# Editing an antibody Fv against a 4Fe-4S ferredoxin-type protein

The target was a 4Fe-4S ferredoxin-type domain-containing protein from Aerococcaceae.

Target sequence: MTQLHVIPEKCIACGKCFLNFPEVFDCNDEGIAFVKKESSPQQQAASERAIHDCPTKAIKWLPSKN

Starting Fv, numbered sequentially along each chain: VH: QVQLQESGPGLVKPSETLSLTCTVSGGSISTLFRFWGWIRQPPGKGLEWIGSIYHGGGTLYNPSLKSRVTISVDTSKNQFSLKMNSMTAADTAVYYCAREGFKYDSSKNRYVFAILDYWGQGTLVTVSS VL: QSALTQPPSVSGAPGQRVAISCTGSSANIGGGYDVHWYQQLPRTAPKLLIYGNDVRPSGVPDRFSGSQSGTSASLVITGLQPEDEADYFCQSEDDGTNWVVFGTGTKVTVL

Folding the sequences together gives this model.
């Protein structure tokens, strides 16, 4: 089972994922993105273009511990 | 209303380091989701992106230049800077600072990024002995 | 880093139509990255002309239009005017790192 994840040390706060996919991504006060815990697997899959568009490849599918 | 102005020496000796500063006025360099970039243009030639910085310190560099380029930001002065080591005659160019922003496209219901929407006037840097 | 390829020059008489191509690859335009266009009048800084492939900012005449298809983009100037004599650059992003990538530039000459 995989979960969409933002690697925060790679995020440069460009705003692409947050502004275009706000149902999946949010950001902190510095603009560093993270995946919303309430986002569903279907919403995450629909946001796959964000992985492609991320300038530093900070967004990845990672294995869930569950 | 955002304005950018380059400052620094117009003449650099071969092998030395170029140091330029861009002063931002009419807006804050600490604005979320804005990048601050350096672009150069050799006389009579095209535009070359050097690199960009976010006010929190994250940087992106042109791979062909990254080994000798450092971009930094000083938010207290509303400024960002370029250092380029090992200058040669091929580095003679007009150097621009610019803001990378985003705009909403209502016809496609999405945001568009990497838009160089404000440019400085440019400063000529000549590399000569 | 690869540039986007533009013709070095195009020319037209006043009132005519000129088109400037911007040729990329699957790593940039063909990967779904938007194309922006800049006009650079002689001895001035570039100015944003078109963004998001086809959107005109306020103040840009409607004789300027942009389009994108496949791995290429195009800027069209209809009703060519003497003041349109300038250099024109396309710009996009690059796959994997989303680089700022400029086109090689096109000089437009009004005959």
């Amino acid at each position: 089972m995989t979960q969409l994840h933002v690697i925060p040390e790679k995020c440069i706060a460009c705003g692409k994922c947050f502004l275009n996919f706000p149902e999946v991504f949010d950001c902190n006060d510095e603009g560093i993105a993270f995946v919303k815990k309430e986002s569903s697997p279907q919403q995450q899959a629909a946001s796959e273009r964000a992985i492609h568009d991320c300038p530093t490849k900070a967004i990845k599918w990672l294995p869930s511990k569950n | 209303q955002v304005q950018l102005q380059e400052s620094g020496p117009g003449l650099v000796k071969p092998s030395e380091t170029l140091s330029l500063t861009c002063t931002v006025s009419g807006g804050s360099i600490s604005t979320l989701f804005r990048f601050w970039g350096w672009i150069r243009q050799p006389p009579g030639k095209g535009l070359e992106w050097i690199g960009s910085i976010y006010h929190g310190g994250g940087t992106l560099y042109n791979p062909s230049l990254k080994s000798r380029v450092t971009i930094s930001v000083d938010t207290s002065k509303n400024q960002f800077s370029l250092k380029m080591n090992s200058m040669t005659a091929a580095d003679t160019a007009v150097y621009y600072c610019a803001r990378e922003g985003f705009k909403y496209d209502s016809s496609k219901n999405r945001y568009v990024f990497a838009i160089l929407d404000y440019w400085g006037q440019g400063t000529l840097v000549t590399v000569s002995s | 880093q690869s540039a986007l390829t533009q013709p070095p020059s195009v020319s037209g008489a006043p009132g005519q139509r000129v088109a400037i191509s911007c040729t990329g690859s699957s790593a940039n335009i063909g990967g779904g990255y938007d194309v922006h266009w800049y006009q650079q009048l002689p001895r001035t800084a570039p100015k944003l002309l078109i963004y998001g492939n086809d959107v005109r900012p306020s103040g840009v005449p409607d004789r300027f239009s942009g389009s994108q298809s496949g791995t290429s983009a195009s800027l069209v100037i209809t009703g060519l005017q003497p003041e349109d004599e300038a250099d024109y650059f396309c710009q996009s992003e690059d796959d994997g790192t989303n680089w700022v990538v400029f086109g090689t530039g096109t000089k437009v000459t009004v005959l």

All structures and binding effects described here were computed, and none was measured.

## Heavy Y111D/F113V

Of the starting template and the heavy Y111D/F113V mutant, the better predicted binder was the template. Heavy Tyr111 had lain against target Leu19 and Asn20, while heavy Phe113 covered target Gly15, Lys16 and Leu19. The mutant docked differently: Val113 met target Pro55, and Asp111 paired with target Lys16 but sat near the like-charged Asp53. The new salt bridge apparently could not replace two aromatic rings.

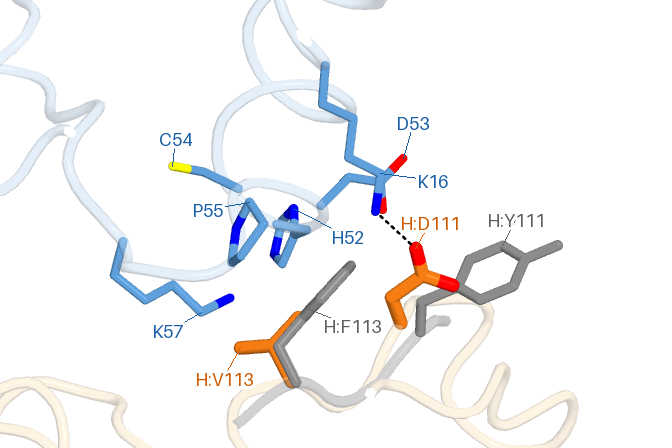
Heavy Y111D/F113V near target Lys16, Asp53 and Pro55, with the old binder overlaid on the new pose, old side chains gray, new ones orange and target residues blue. Here and below, any dashes link polar atoms that lie close in one sampled model; only those that persist from model to model count as bonds in the text.

## Heavy F102L/Y111F and light G31S

Heavy F102L/Y111F with light G31S was best thought of as neutral for predicted binding, and the template stayed. Heavy Phe111 kept the tyrosine's contacts, including its backbone hydrogen bond to target Asn20, so the hydroxyl seemed dispensable. Heavy Leu102 largely withdrew from target Leu19, but heavy Phe33 reached it, and the backbone of light Ser31 bonded to target Arg49.

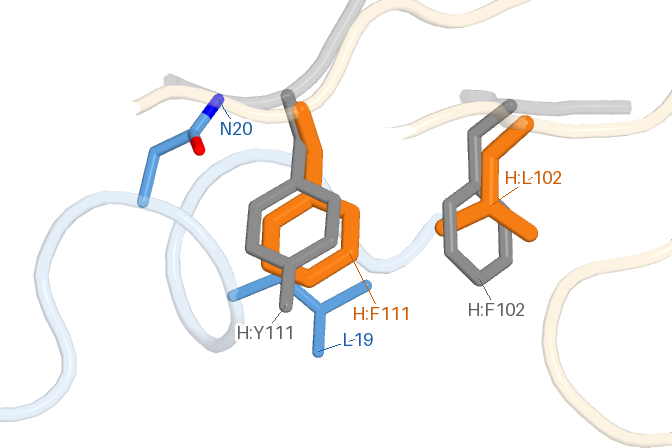
Heavy F102L/Y111F beside target Leu19 and Asn20.

## Heavy L60Y/F113W and light G96R

When heavy L60Y/F113W and light G96R were applied, modelled binding weakened sharply. Heavy Leu60 had rested on target Ile12, while light Gly96 had no consistent partner. The mutant could not be placed reliably, leaving the cause uncertain. Tryptophan may have been too bulky where heavy Phe113 had fitted over target Gly15.

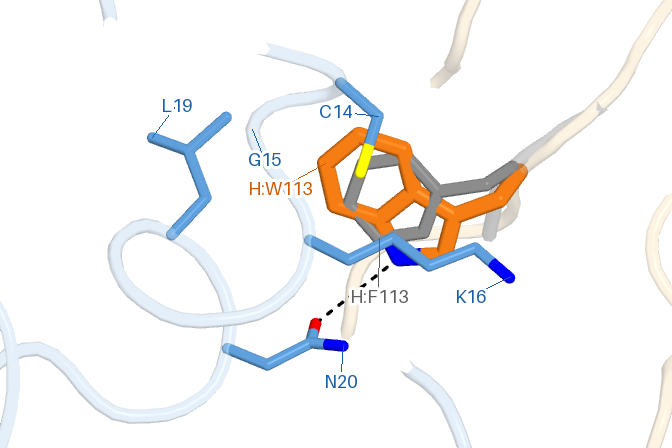
Heavy F113W with target Gly15, Lys16 and Leu19.

## Heavy F33Y/F102M/Y111Q

The computed verdict on heavy F33Y/F102M/Y111Q was that it seemed to hurt binding badly. Heavy Phe33 had nestled among target Ala13, Cys14, Gly15, Phe18 and Gly31, and the other two rings had touched target Leu19. A hydroxyl could be costly in Phe33's largely nonpolar site, but no trustworthy arrangement emerged to support that guess.

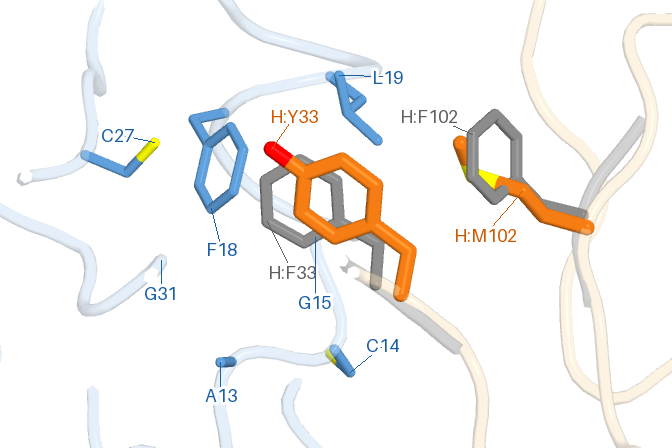
Heavy F33Y/F102M with target Cys14, Gly15, Phe18 and Leu19.

## Heavy L32R/F35Y

Between the template and heavy L32R/F35Y, the prediction favored the template. Heavy Arg32 extended the leucine's contact with target Glu30 to its neighbors and bonded to the target backbone at Asn28. Heavy Tyr35 bonded to the backbone of target Ile12 but left Ala13, and light Tyr33 lost target His52. The added hydrogen bonds perhaps failed to repay the lost packing and the cost of stripping water from polar groups.

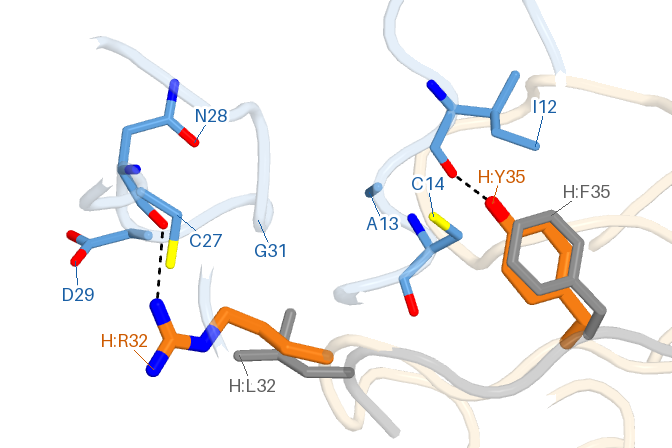
Heavy L32R/F35Y near target Ile12, Cys14, Asn28 and Asp29.

## Heavy F35L/F102H

Heavy F35L/F102H counted as a predicted upgrade to binding and became the template. Heavy Leu35 kept target Ile12 while giving up Ala13 and Cys14, and heavy His102 still leaned on target Leu19. Elsewhere, heavy Phe33 gained target Leu19 and heavy Leu60 gained target Thr56. Smaller side chains may have let their neighbors settle closer, though neither edit was tested alone.

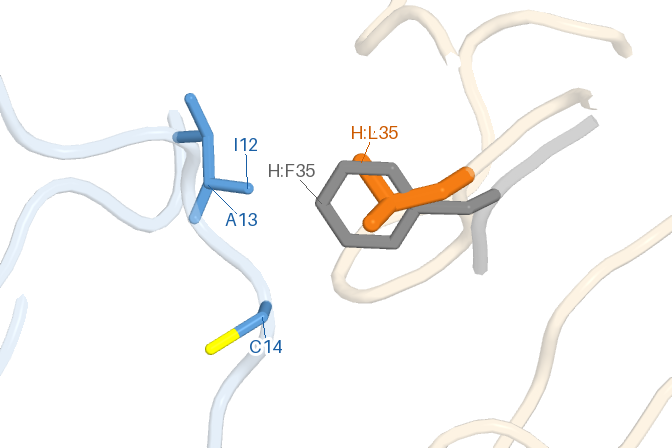
Heavy F35L beside target Ile12, Ala13 and Cys14.

## Heavy L32A/L35M

With heavy L32A/L35M applied, the hold on the target was expected to weaken. Heavy Ala32 lost the leucine's contact with target Glu30. Heavy Met35 still reached target Ile12, but heavy Leu60 slipped off target Thr56. Shortening one side chain and making another more flexible seemed to cost packing without adding any.

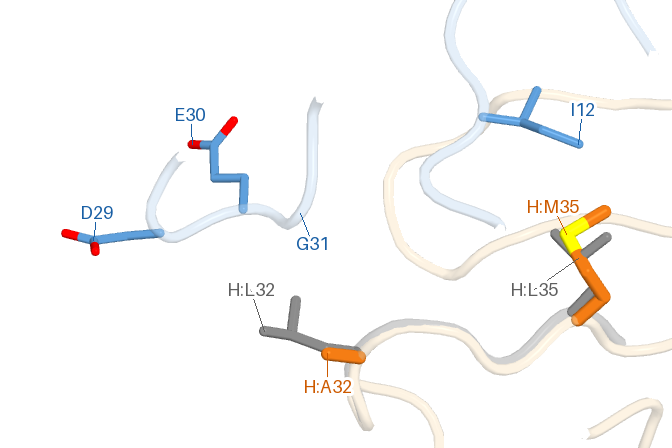
Heavy L32A/L35M near target Ile12 and Glu30.

## Heavy T31V/R110Y and light Y33F

Heavy T31V/R110Y with light Y33F seemed to help computed binding, and this mutant became the template. Heavy Tyr110 rested against target Asn20, which the arginine had only grazed. Light Phe33 kept target His52 and added Asp53, perhaps fitting closer without its hydroxyl. Heavy position 31 had no stable target contact before or after. Credit could not be assigned to one edit.

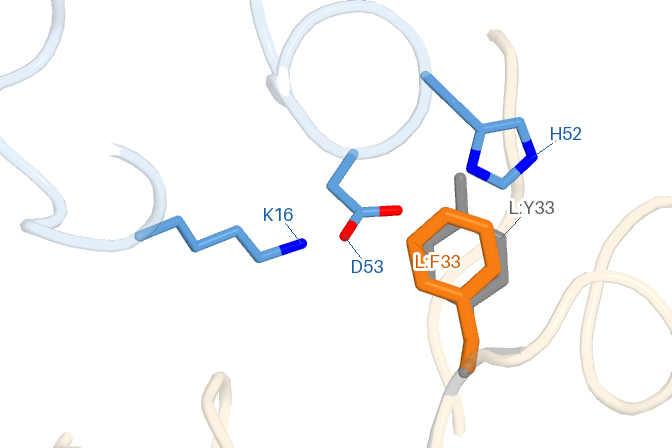
Light Y33F with target Lys16, His52 and Asp53.

## Heavy E100D/Y110S

Of the template and heavy E100D/Y110S, the better predicted binder was the mutant, which took over as template. The contacts did not explain this. Neither acid at heavy position 100 steadily engaged the target, heavy Ser110 gave up most of the tyrosine's contact with target Asn20, and heavy Tyr54 lost a contact with target Ile12.

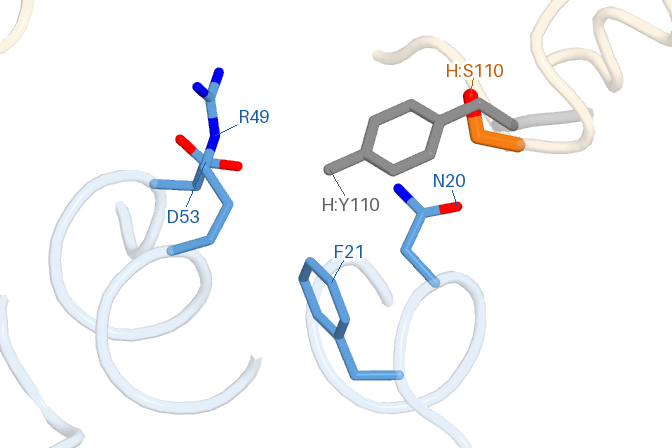
Heavy Y110S with target Asn20, Phe21, Arg49 and Asp53.

## Heavy F33T and light F33Q/E93M

Heavy F33T with light F33Q/E93M amounted to a downgrade in modelled binding. Heavy Thr33 fell short of target Leu19, Cys27 and Gly31, which the ring had reached. Light Gln33 surrendered the packing against target His52 and Asp53, and light Gly32 lost its bond to target Arg49. Light Met93 touched target Lys16 but, being uncharged, could not keep the glutamate's salt bridge. Any of these losses could have mattered.

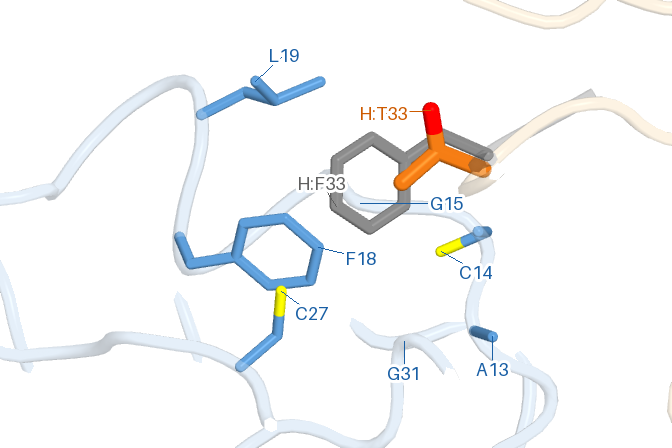
Heavy F33T among target Cys14, Phe18, Leu19 and Cys27.

## Heavy F113D and light W99K

When heavy F113D and light W99K were introduced, predicted binding fell steeply. Heavy Asp113 formed a salt bridge with target Lys16 but abandoned Gly15 and Leu19. Light Trp99 had spanned target Cys14, Lys16 and Pro55, whereas Lys99 found no lasting partner. Despite its charge, the region around target Lys16 appeared to prefer cover by broad rings.

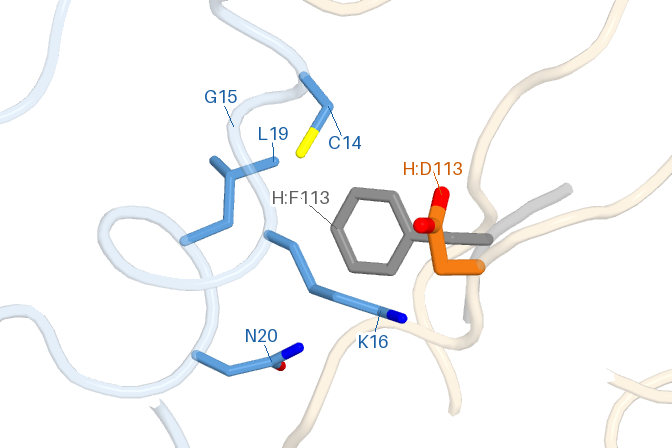
Heavy F113D beside target Gly15, Lys16 and Leu19.

## Heavy F113E and light G31Y

The prediction for heavy F113E with light G31Y was that it seemed to hurt binding severely. Heavy Glu113 retained only target Lys16, without a salt bridge. Light Tyr31 gained packing and hydrogen bonds with target His52, but light Phe33 lost that residue and light Gly32 lost target Arg49. The tyrosine may have displaced its neighbors, while the acid probably made a poor substitute for a hydrophobic ring.

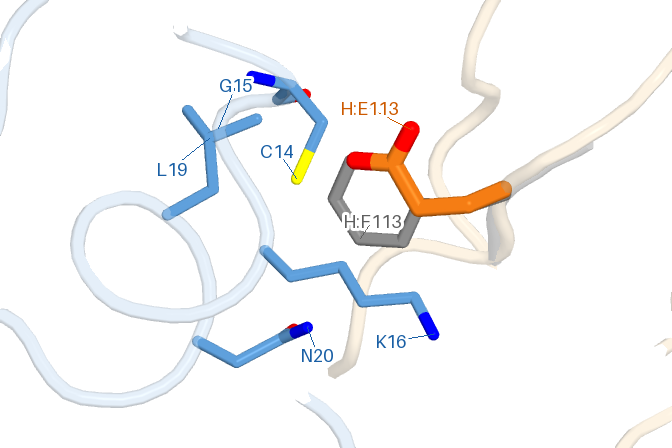
Heavy F113E near target Gly15, Lys16 and Leu19.

## Heavy F33V/Y111N

Set against heavy F33V/Y111N, the template was the better modelled binder. Heavy Val33 held only target Gly15 and Phe18 from the wide patch that phenylalanine had covered. Heavy Asn111 preserved the tyrosine's contacts and added a hydrogen bond to target Asn20, making the smaller side chain at position 33 the likelier cause.

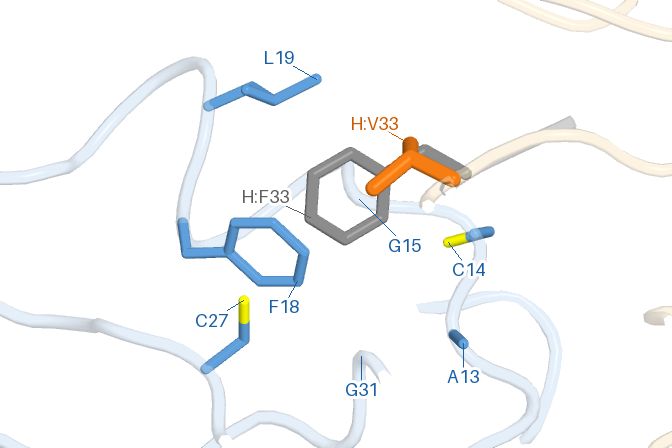
Heavy F33V among target Gly15, Phe18, Leu19 and Cys27.

## Heavy Y54K and light E93R

Heavy Y54K with light E93R was best read as a large downgrade to predicted binding. Heavy Lys54 stayed on target Ala13 but lost the tyrosine's hydrogen bond to the backbone of target Glu30. Light Arg93 traded the salt bridge with target Lys16 for a bond to the backbone of Asp53. Packing on target Ile12, Cys14 and Leu19 also thinned, suggesting that the new positive charges unsettled the wider interface.

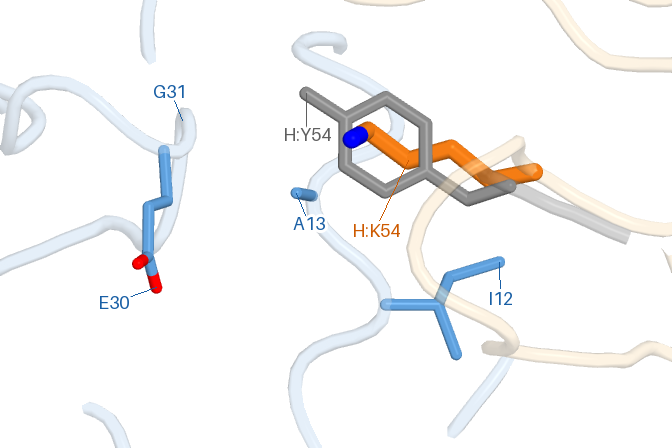
Heavy Y54K near target Ala13 and Glu30.

## Heavy G58F/A114S and light F33Y

Once heavy G58F/A114S and light F33Y were applied, binding was expected to weaken. Heavy Phe58 gained packing on target Ile12 and Ile32, light Asp95 bonded to target His52, and heavy position 114 still lacked a steady partner. Light Tyr33, however, lost target Asp53. That fitted a preference for phenylalanine there, although replacing a flexible glycine might also have strained the heavy loop.

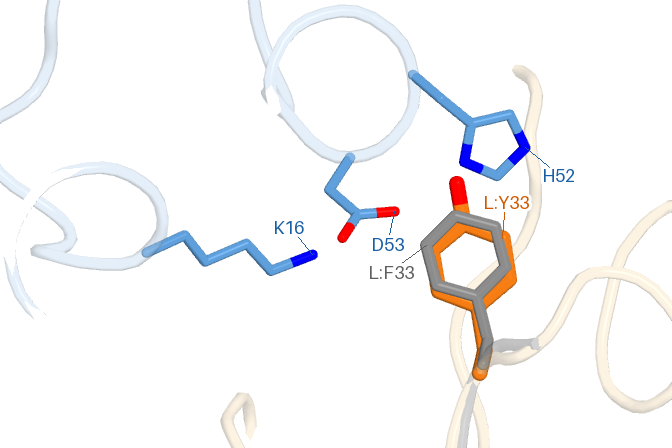
Light F33Y with target Lys16, His52 and Asp53.

## Heavy S110R and light T97N

Heavy S110R with light T97N seemed not to matter for computed binding, so the template was kept. Serine and arginine at heavy position 110 both merely brushed target Asn20, and neither residue at light position 97 held on to the target. Both positions appeared to lie at a tolerant edge.

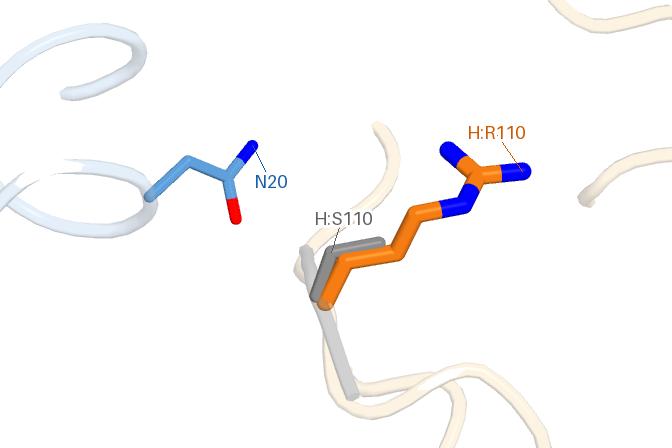
Heavy S110R beside target Asn20.

## What the target wanted from a binder

The best design carried heavy T31V/F35L/E100D/F102H/R110S and light Y33F. It was predicted to bind far better than the starting Fv, with a confidently modelled interface.

Final sequence: VH: QVQLQESGPGLVKPSETLSLTCTVSGGSISVLFRLWGWIRQPPGKGLEWIGSIYHGGGTLYNPSLKSRVTISVDTSKNQFSLKMNSMTAADTAVYYCARDGHKYDSSKNSYVFAILDYWGQGTLVTVSS VL: QSALTQPPSVSGAPGQRVAISCTGSSANIGGGFDVHWYQQLPRTAPKLLIYGNDVRPSGVPDRFSGSQSGTSASLVITGLQPEDEADYFCQSEDDGTNWVVFGTGTKVTVL

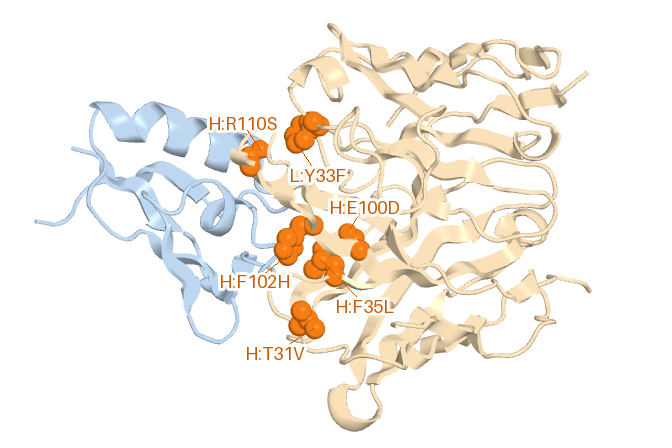
The final complex, with the target pale blue, the binder pale orange and side chains that differ from the start as orange spheres.

The predictions favored aromatic cover over the target stretch from Cys14 to Leu19, supplied by heavy Phe33, heavy Phe113 and light Trp99. Around it, they favored heavy Leu35 and Leu60 on target Ile12, heavy His102 on target Leu19, and light Phe33 against target His52 and Asp53.

The preferred polar anchors were an acid at light position 93 for target Lys16 and a tyrosine at heavy position 54 for the backbone of target Glu30. Heavy position 111 bonded to target Asn20 through its own backbone and seemed to accept either tyrosine or phenylalanine.

Because edits always came in groups, these preferences remained inferences. The predictions argued against shrinking heavy Phe33, replacing heavy Phe113, or removing or reversing the charge of light Glu93. Mutants that gave up the central rings were predicted to bind worse even when they gained a hydrogen bond or salt bridge.